A tryptophan, with a phenylalanine as its neighbour, marks the binding site on this EF-hand domain-containing protein from Psychrobacter. The starting design is a 65-residue minibinder with two helices.

Target sequence: MNDDTKKKFTLLLEELINNAQPESRQIEINLELNKLSPDPFWSDYIFWSNKYVGEDGSINYEEFFDKISEYPKSNEYKTKSRILELAQKLIIRDFSKISEVDIVNEINKLSPDISWTNYLFVDKTCLNNDGSIDNEKFLNKIFKESWNENFR

Starting design: KLRKLTEEEKESLKKQVSSDLQDVAEAYRRALDDDDDDDDASGYSLHLLLQVAAQKVMLEARRSQ

The two are predicted to dock like this:
């Protein structure tokens, strides 16, 4: 992440945390933070973890930015495998160990293409004739054709 | 500032958040499949709506002293 991006991220995150915001503003801030972050799990590191928060309640931004900047380098294979595992559970409706909502939320965090549901459930372009997922087509679609570098 | 959470608090909040997110996902799915509804309000992704819903719960818990 460059310094201008870090600065903008910091300002928006501090606004989100330190002030009561109406829901519409919370949505706007999160939309922008999602665009700025190279790691889709950035909010978990802040809101569900104590690791990047000091004893005074402030955020250690240096450690946090180092963490989210590493995501693209280290997790590609694991991310692809996890997306396929979760998508299979949605198709066969196997929610015995993880809820439908949690599955959708995790794929949303992992997928570089926010429209991945359309390829499986609306236009169905990544399904085989028998309704199973064409894994290679699905992964190529969400990682190659839909990843728009101009959003970065 | 954000206060730290205990593991017990995390488990309790996880259950509350999961229930709220289920309602959001169901409403989104209905809106996505509705061909007759011209009143689609926002067009926000499901990911964004779930993220904001969970954050509301976590911020309320972590701002409290």
């Amino acid at each position: 992440m460059n310094d201008d991006t870090k600065k903008k991220f910091t300002l928006l995150l501090e606004e989100l945390i330190n002030n009561a915001q109406p829901e519409s503003r919370q949505i706007e801030i999160n939309l922008e933070l999602n665009k700025l972050s190279p790691d889709p799990f950035w909010s978990d590191y802040i809101f569900w973890s104590n690791k990047y928060v000091g004893e005074d309640g402030s955020i250690n931004y240096e450690e946090f930015f180092d963490k989210i900047s590493e995501y693209p380098k280290s997790n590609e294979y694991k991310t692809k495998s996890r997306i396929l595992e979760l998508a299979q559970k949605l198709i066969i409706r196997d929610f015995s160990k993880i809820s439908e909502v949690d599955i959708v939320n995790e794929i949303n965090k992992l997928s570089p293409d926010i429209s991945w549901t359309n390829y499986l459930f609306v236009d169905k372009t990544c399904l085989n004739n028998d309704g199973s997922i064409d894994n290679e087509k699905f992964l190529n679609k969400i990682f190659k054709e839909s990843w728009n570098e101009n959003f970065r | 500032k954000l206060r730290k959470l205990t593991e017990e608090e995390k488990e309790s909040l996880k259950k509350q958040v999961s229930s709220d997110l289920q309602d959001v996902a169901e409403a989104y799915r209905r809106a996505l499949d509705d061909d007759d509804d011209d009143d689609d309000a926002s067009g926000y992704s499901l990911h964004l709506l779930l993220q904001v819903a969970a954050q509301k719960v976590m911020l309320e818990a972590r701002r409290s002293q």

Every structure and binding outcome here comes from computation, not from experiment.

The binder's first helix rests against target W48. Its second runs from target I27 and N30 to F47 and W48, while its N-terminal loop reaches target N18, N50 and G57. Each candidate carries one or more swaps in the binder and is compared with the current lead, the best design so far.

## Candidate 1: K10L, L50T, R62Q

Together, K10L, L50T and R62Q give a poorer predicted binder. At the end of the second helix, R62 hydrogen-bonds to target N50 and the backbone of target I46, F47 and S49. The shorter, neutral glutamine keeps none of these bonds, which probably outweighs the new packing of L10 against target W48. Position 50 has no lasting contact either way.

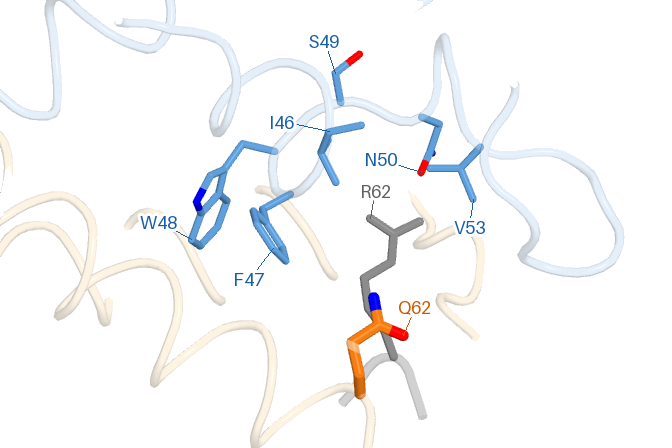
R62Q is shown near target I46, F47, S49 and N50, with the old side chain gray, the new one orange and target residues blue. Throughout, dashed lines are the polar contacts of just the one model drawn; some don't hold up in repeat predictions, and the text doesn't count them.

## Candidate 2: L5G, L13H, Q22N

With L5G, L13H and Q22N, predicted binding is reduced. Loop position 5 keeps its backbone hydrogen bond to target N50, position 13 still grazes target W48, and position 22 stays clear. These contacts do not explain the result, although glycine may loosen the loop, and binder K14 loses its packing against target W48.

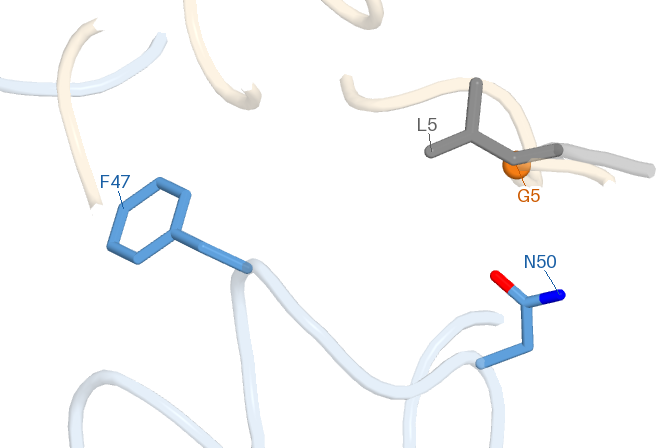
L5G appears beside target F47 and N50.

## Candidate 3: E26A, G43R, M58L

The swaps E26A, G43R and M58L make a better predicted binder, which becomes the current lead. Only position 58, in the second helix, makes steady contact, lying against target F47 and W48 before and after. Leucine is less flexible than methionine and may settle against these rings at less cost, but the other swaps could also contribute.

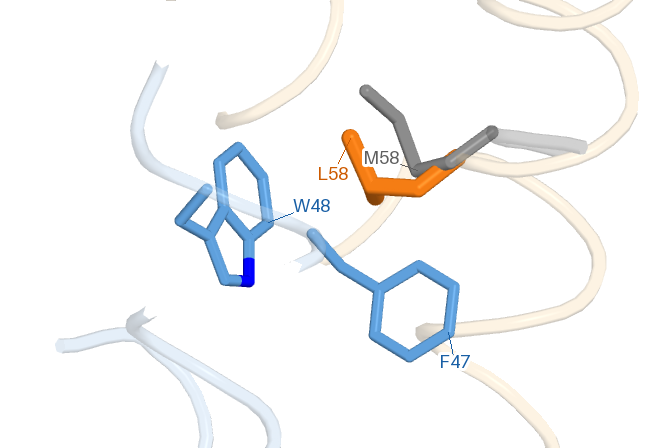
M58L is drawn with target F47 and W48.

## Candidate 4: L2S, Q22R, L50V

After L2S, Q22R and L50V, predicted binding is greatly reduced, and the binder cannot be placed reliably. In the current lead, loop residue L2 nestles against target I17 and V53, a hydrophobic patch that small, polar serine probably covers poorly. Binder Q22 and L50 both touch target W147 in that lead, so the cause may be shared.

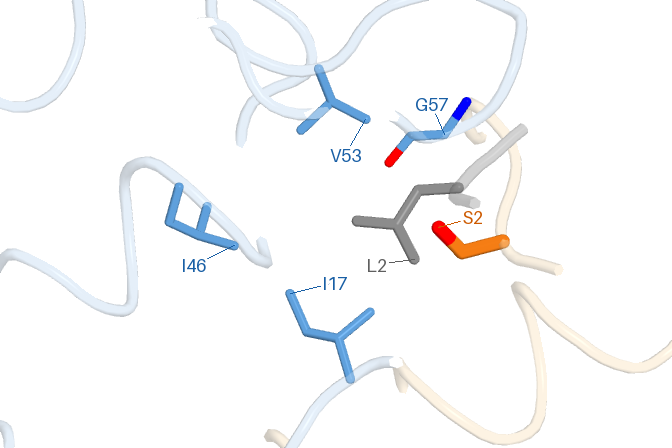
L2S is shown among target I17, I46, V53 and G57.

## Candidate 5: K14L, L48F, K56H

Combining K14L, L48F and K56H yields a much poorer predicted binder. L14 still meets target W48, and binder F48 still meets target I27, N30 and L31. H56 gains a hydrogen bond to target Q26 but gives up lysine's salt bridge to target E23, as expected of a mostly neutral side chain. Binder V52 also loses target Q26 and I27, perhaps because the bulky phenylalanine one turn away props up the helix.

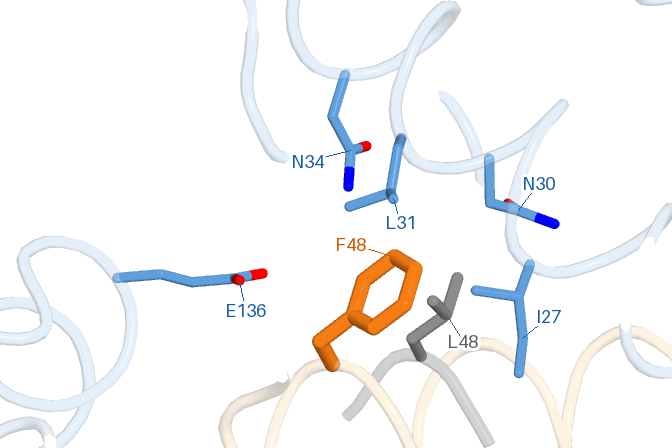
L48F is shown with target I27, N30 and L31.

## Candidate 6: K1R

K1R alone leaves predicted binding essentially unchanged and is not kept. The terminal residue retains its backbone hydrogen bond to target N18 and adds a bond to the backbone of target D56. At a mobile chain end, such a bond may barely repay the cost of displacing water.

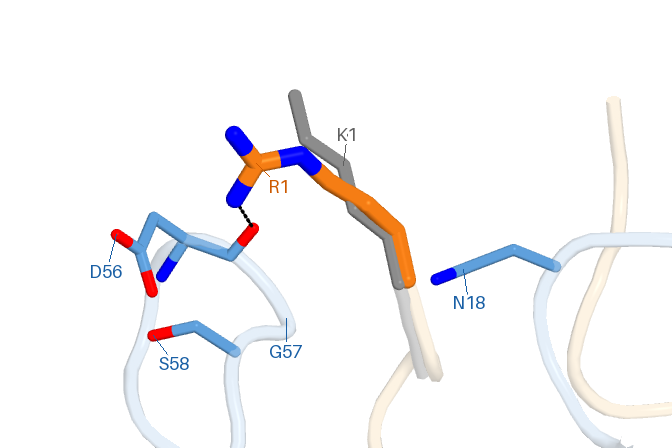
K1R appears near target N18, D56 and G57.

## Candidate 7: K4F, K14R, L58Q

With K4F, K14R and L58Q, predicted binding is sharply reduced. All three positions keep their packing partners, so chemistry is the likelier explanation. In the loop, F4 cannot form lysine's salt bridge to target E55, and in the second helix Q58 presses a polar amide against target F47 and W48. R14 preserves both the charge and the contact with target W48.

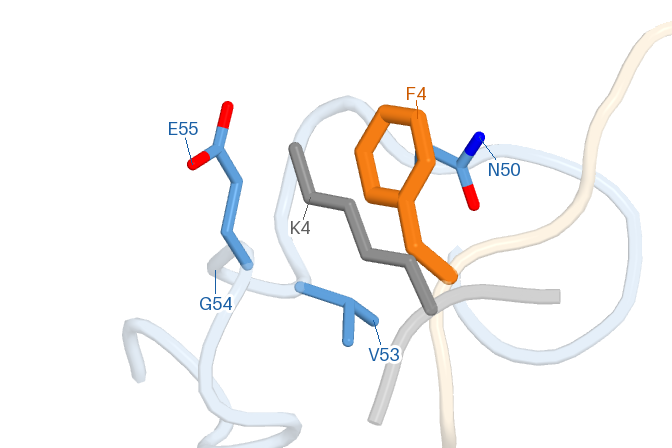
K4F is drawn beside target N50, V53 and E55.

## Candidate 8: D20A, A41Y, K56R

When D20A, A41Y and K56R are introduced, predicted binding is improved, and all three pass into the current lead. Loop residue Y41 lies against target E23 and hydrogen-bonds to it, where alanine made no steady contact. R56 loses the salt bridge to target E23 but stays against it, adding packing and a hydrogen bond with target Q26. This wider polar network plausibly helps, though no swap is isolated. Position 20 remains outside the interface.

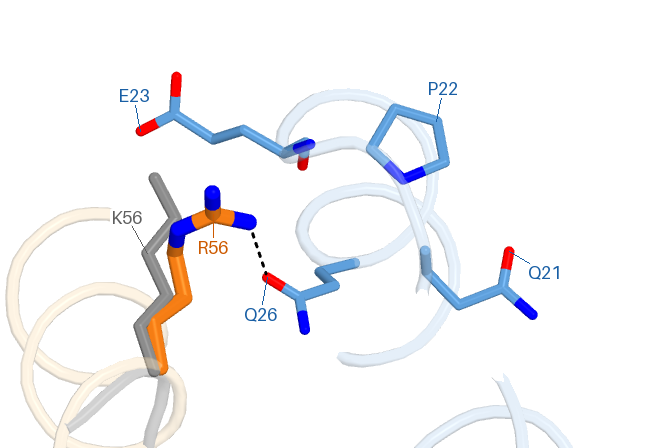
K56R is shown near target E23 and Q26.

## Candidate 9: Q51E, L59G, R62N

The candidate carrying Q51E, L59G and R62N is a far poorer predicted binder, with no dependable placement on the target. Each swap alters a contact of the second helix. Glutamate lacks the donor group of Q51, which bonds to target N30 and N34. Glycine removes the side chain covering target I17 and F47, and asparagine is probably too short to replace R62. Their separate effects are unknown.

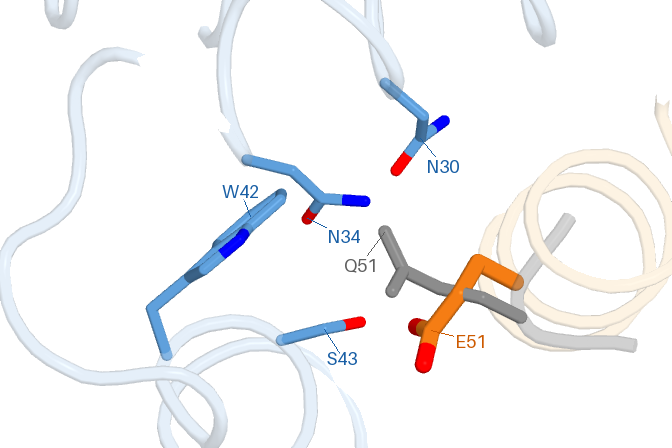
Q51E is shown near target N30, N34 and S43, with the variant laid onto the earlier design's pose.

## Candidate 10: K1R, Y41A, L48A

K1R, Y41A and L48A produce a poorer predicted binder. R1 again reaches the backbone of target D56. A41 loses both tyrosine's packing and its hydrogen bond with target E23, while A48 keeps target L31 but loses I27 and N30. Binder R56 also leaves target E23, so the loss around that glutamate is a plausible cause, despite new contacts elsewhere.

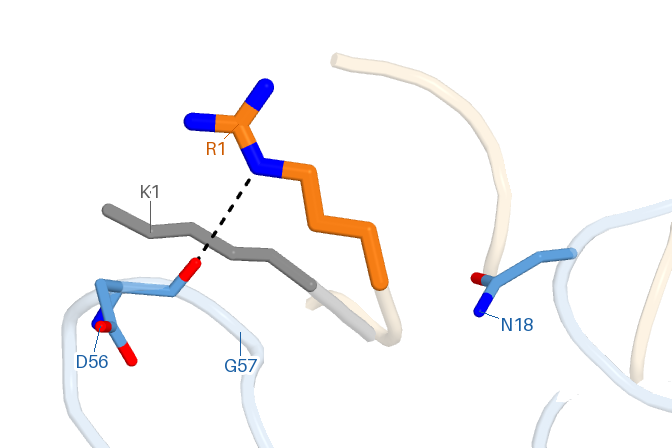
K1R is drawn with target N18, D56 and G57.

## Candidate 11: K1G, Y28V, L48R

Following K1G, Y28V and L48R, predicted binding is greatly reduced. G1 keeps the backbone bond to target N18, and position 28 has no steady contact. R48 only brushes target I27 and L31, where leucine sat closely, and binder Y41 and L49 lose their contacts too. A charge facing this hydrophobic patch is the likeliest problem.

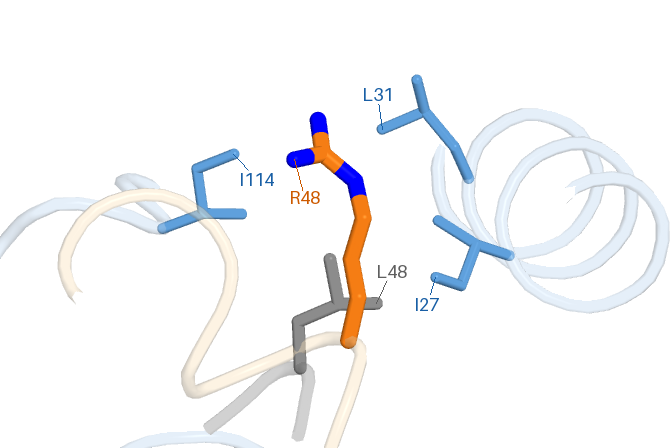
L48R appears near target I27, L31 and I114, with the old binder laid onto the new pose.

## Candidate 12: K1R, K10I, V52Y

The set K1R, K10I and V52Y makes a much poorer predicted binder. The binder shifts, and although I10 now meets target W48, R1 loses the bond to target N18. In the second helix, Y52 touches target E23, Q26 and I27, whereas valine touched Q26, I27 and N30. The large ring may crowd this spot, displacing binder Y41 from target E23.

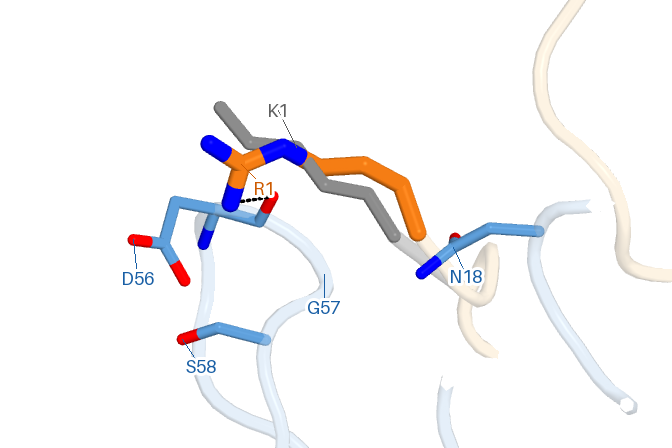
K1R is shown alongside target N18, D56, G57 and S58.

## Candidate 13: K1G

With K1G alone, predicted binding is improved, making this the current lead. The backbone bond to target N18 needs no side chain and persists. Packing against target G57 disappears, while binder K4 gains packing against target E55. Glycine may let the loop settle more comfortably. The result also suggests that candidate 11 suffers from its other swaps.

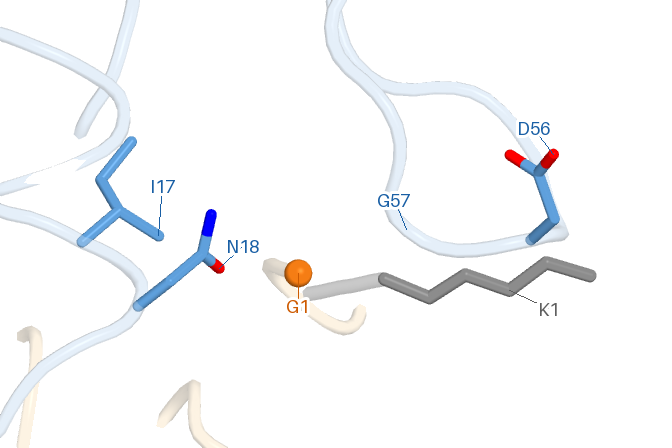
K1G appears with target I17, N18, D56 and G57.

## Candidate 14: D35G

D35G makes no appreciable difference to predicted binding, so the current lead stands. Neither aspartate nor glycine engages the target from this position in the loop between the helices.

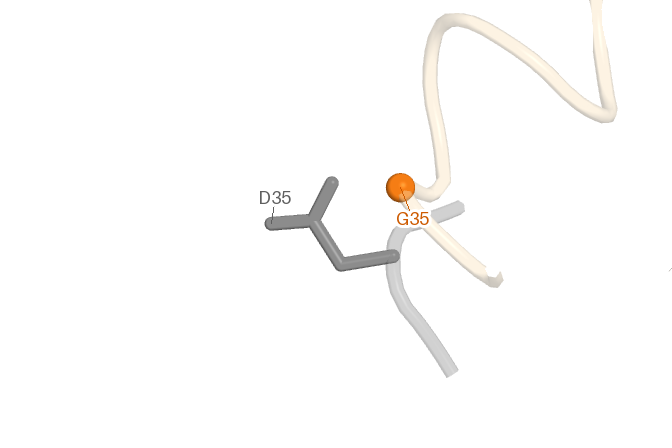
D35G is shown with no target residue close enough to draw.

## Candidate 15: S12A, L13A, S19E

After S12A, L13A and S19E, predicted binding is about the same, and the swaps are not kept. All lie in the first helix, where positions 12 and 19 make no lasting contact. A13 still touches target W48, suggesting that leucine's bulk is dispensable here.

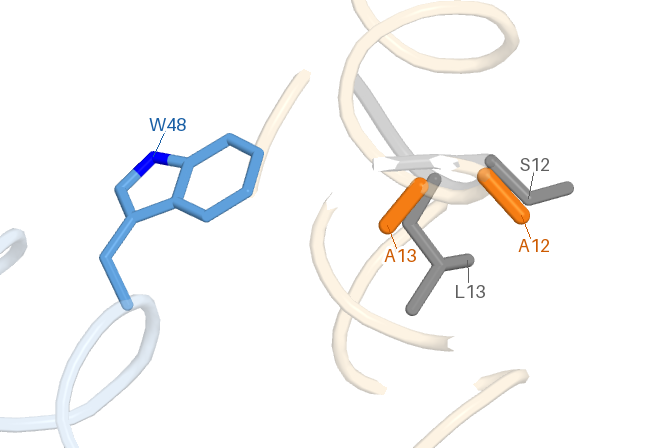
L13A and S12A are drawn beside target W48.

## Candidate 16: L13A, L48V, S64I

L13A, L48V and S64I leave predicted binding level with the current lead, which stays in place. A13 retains target W48, and I64, near the C terminus, only skims target D56 and G57. V48 keeps target L31 but loses I27 and N30. Binder Y44 gains contact with target L31, possibly compensating for the smaller side chain.

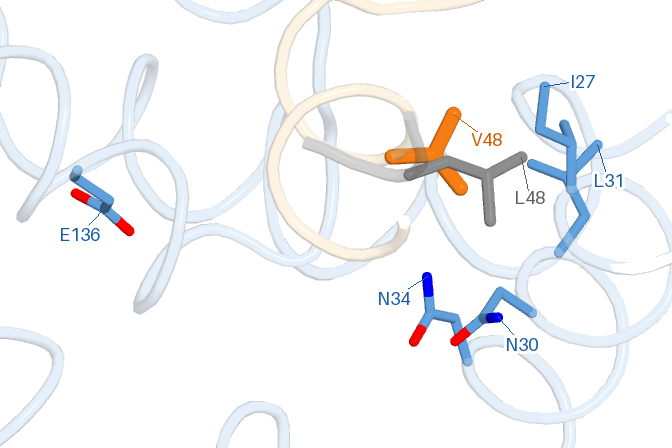
L48V is shown near target I27, N30 and L31.

## The final design

The best design overall is candidate 13, a far better predicted binder than the starting design. It carries K1G, D20A, E26A, A41Y, G43R, K56R and M58L.

Final sequence: GLRKLTEEEKESLKKQVSSALQDVAAAYRRALDDDDDDDDYSRYSLHLLLQVAAQRVLLEARRSQ

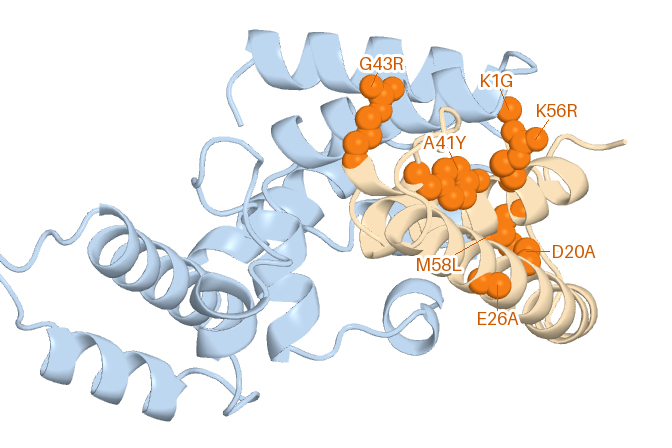
The whole final complex is shown with the target pale blue, the binder pale orange and side chains that differ from the start as orange spheres.

Because most swaps come in groups, preferences at single positions remain inferences. The predictions favor aliphatic side chains on the target's hydrophobic patches: binder L58 and L59 around target F47, W48 and I17, binder L48 and V52 around target I27 and L31, and binder L2 against target I17 and V53. Valine also appears tolerable at binder position 48.

Around this core, they favor well-matched polar groups. Binder R62 bonds to the target backbone beside the tryptophan, Q51 and Q55 bond to target N30, Y41 and R56 engage target E23 and Q26, and K4 pairs with target E55. At position 1, glycine is preferred to a long, positive side chain.

The changes to avoid are those seen in poorer predicted binders: polar or charged residues at binder positions 2, 48 and 58, large rings at 48 and 52, loss of the charge at 4, and shorter side chains at 41, 59 and 62.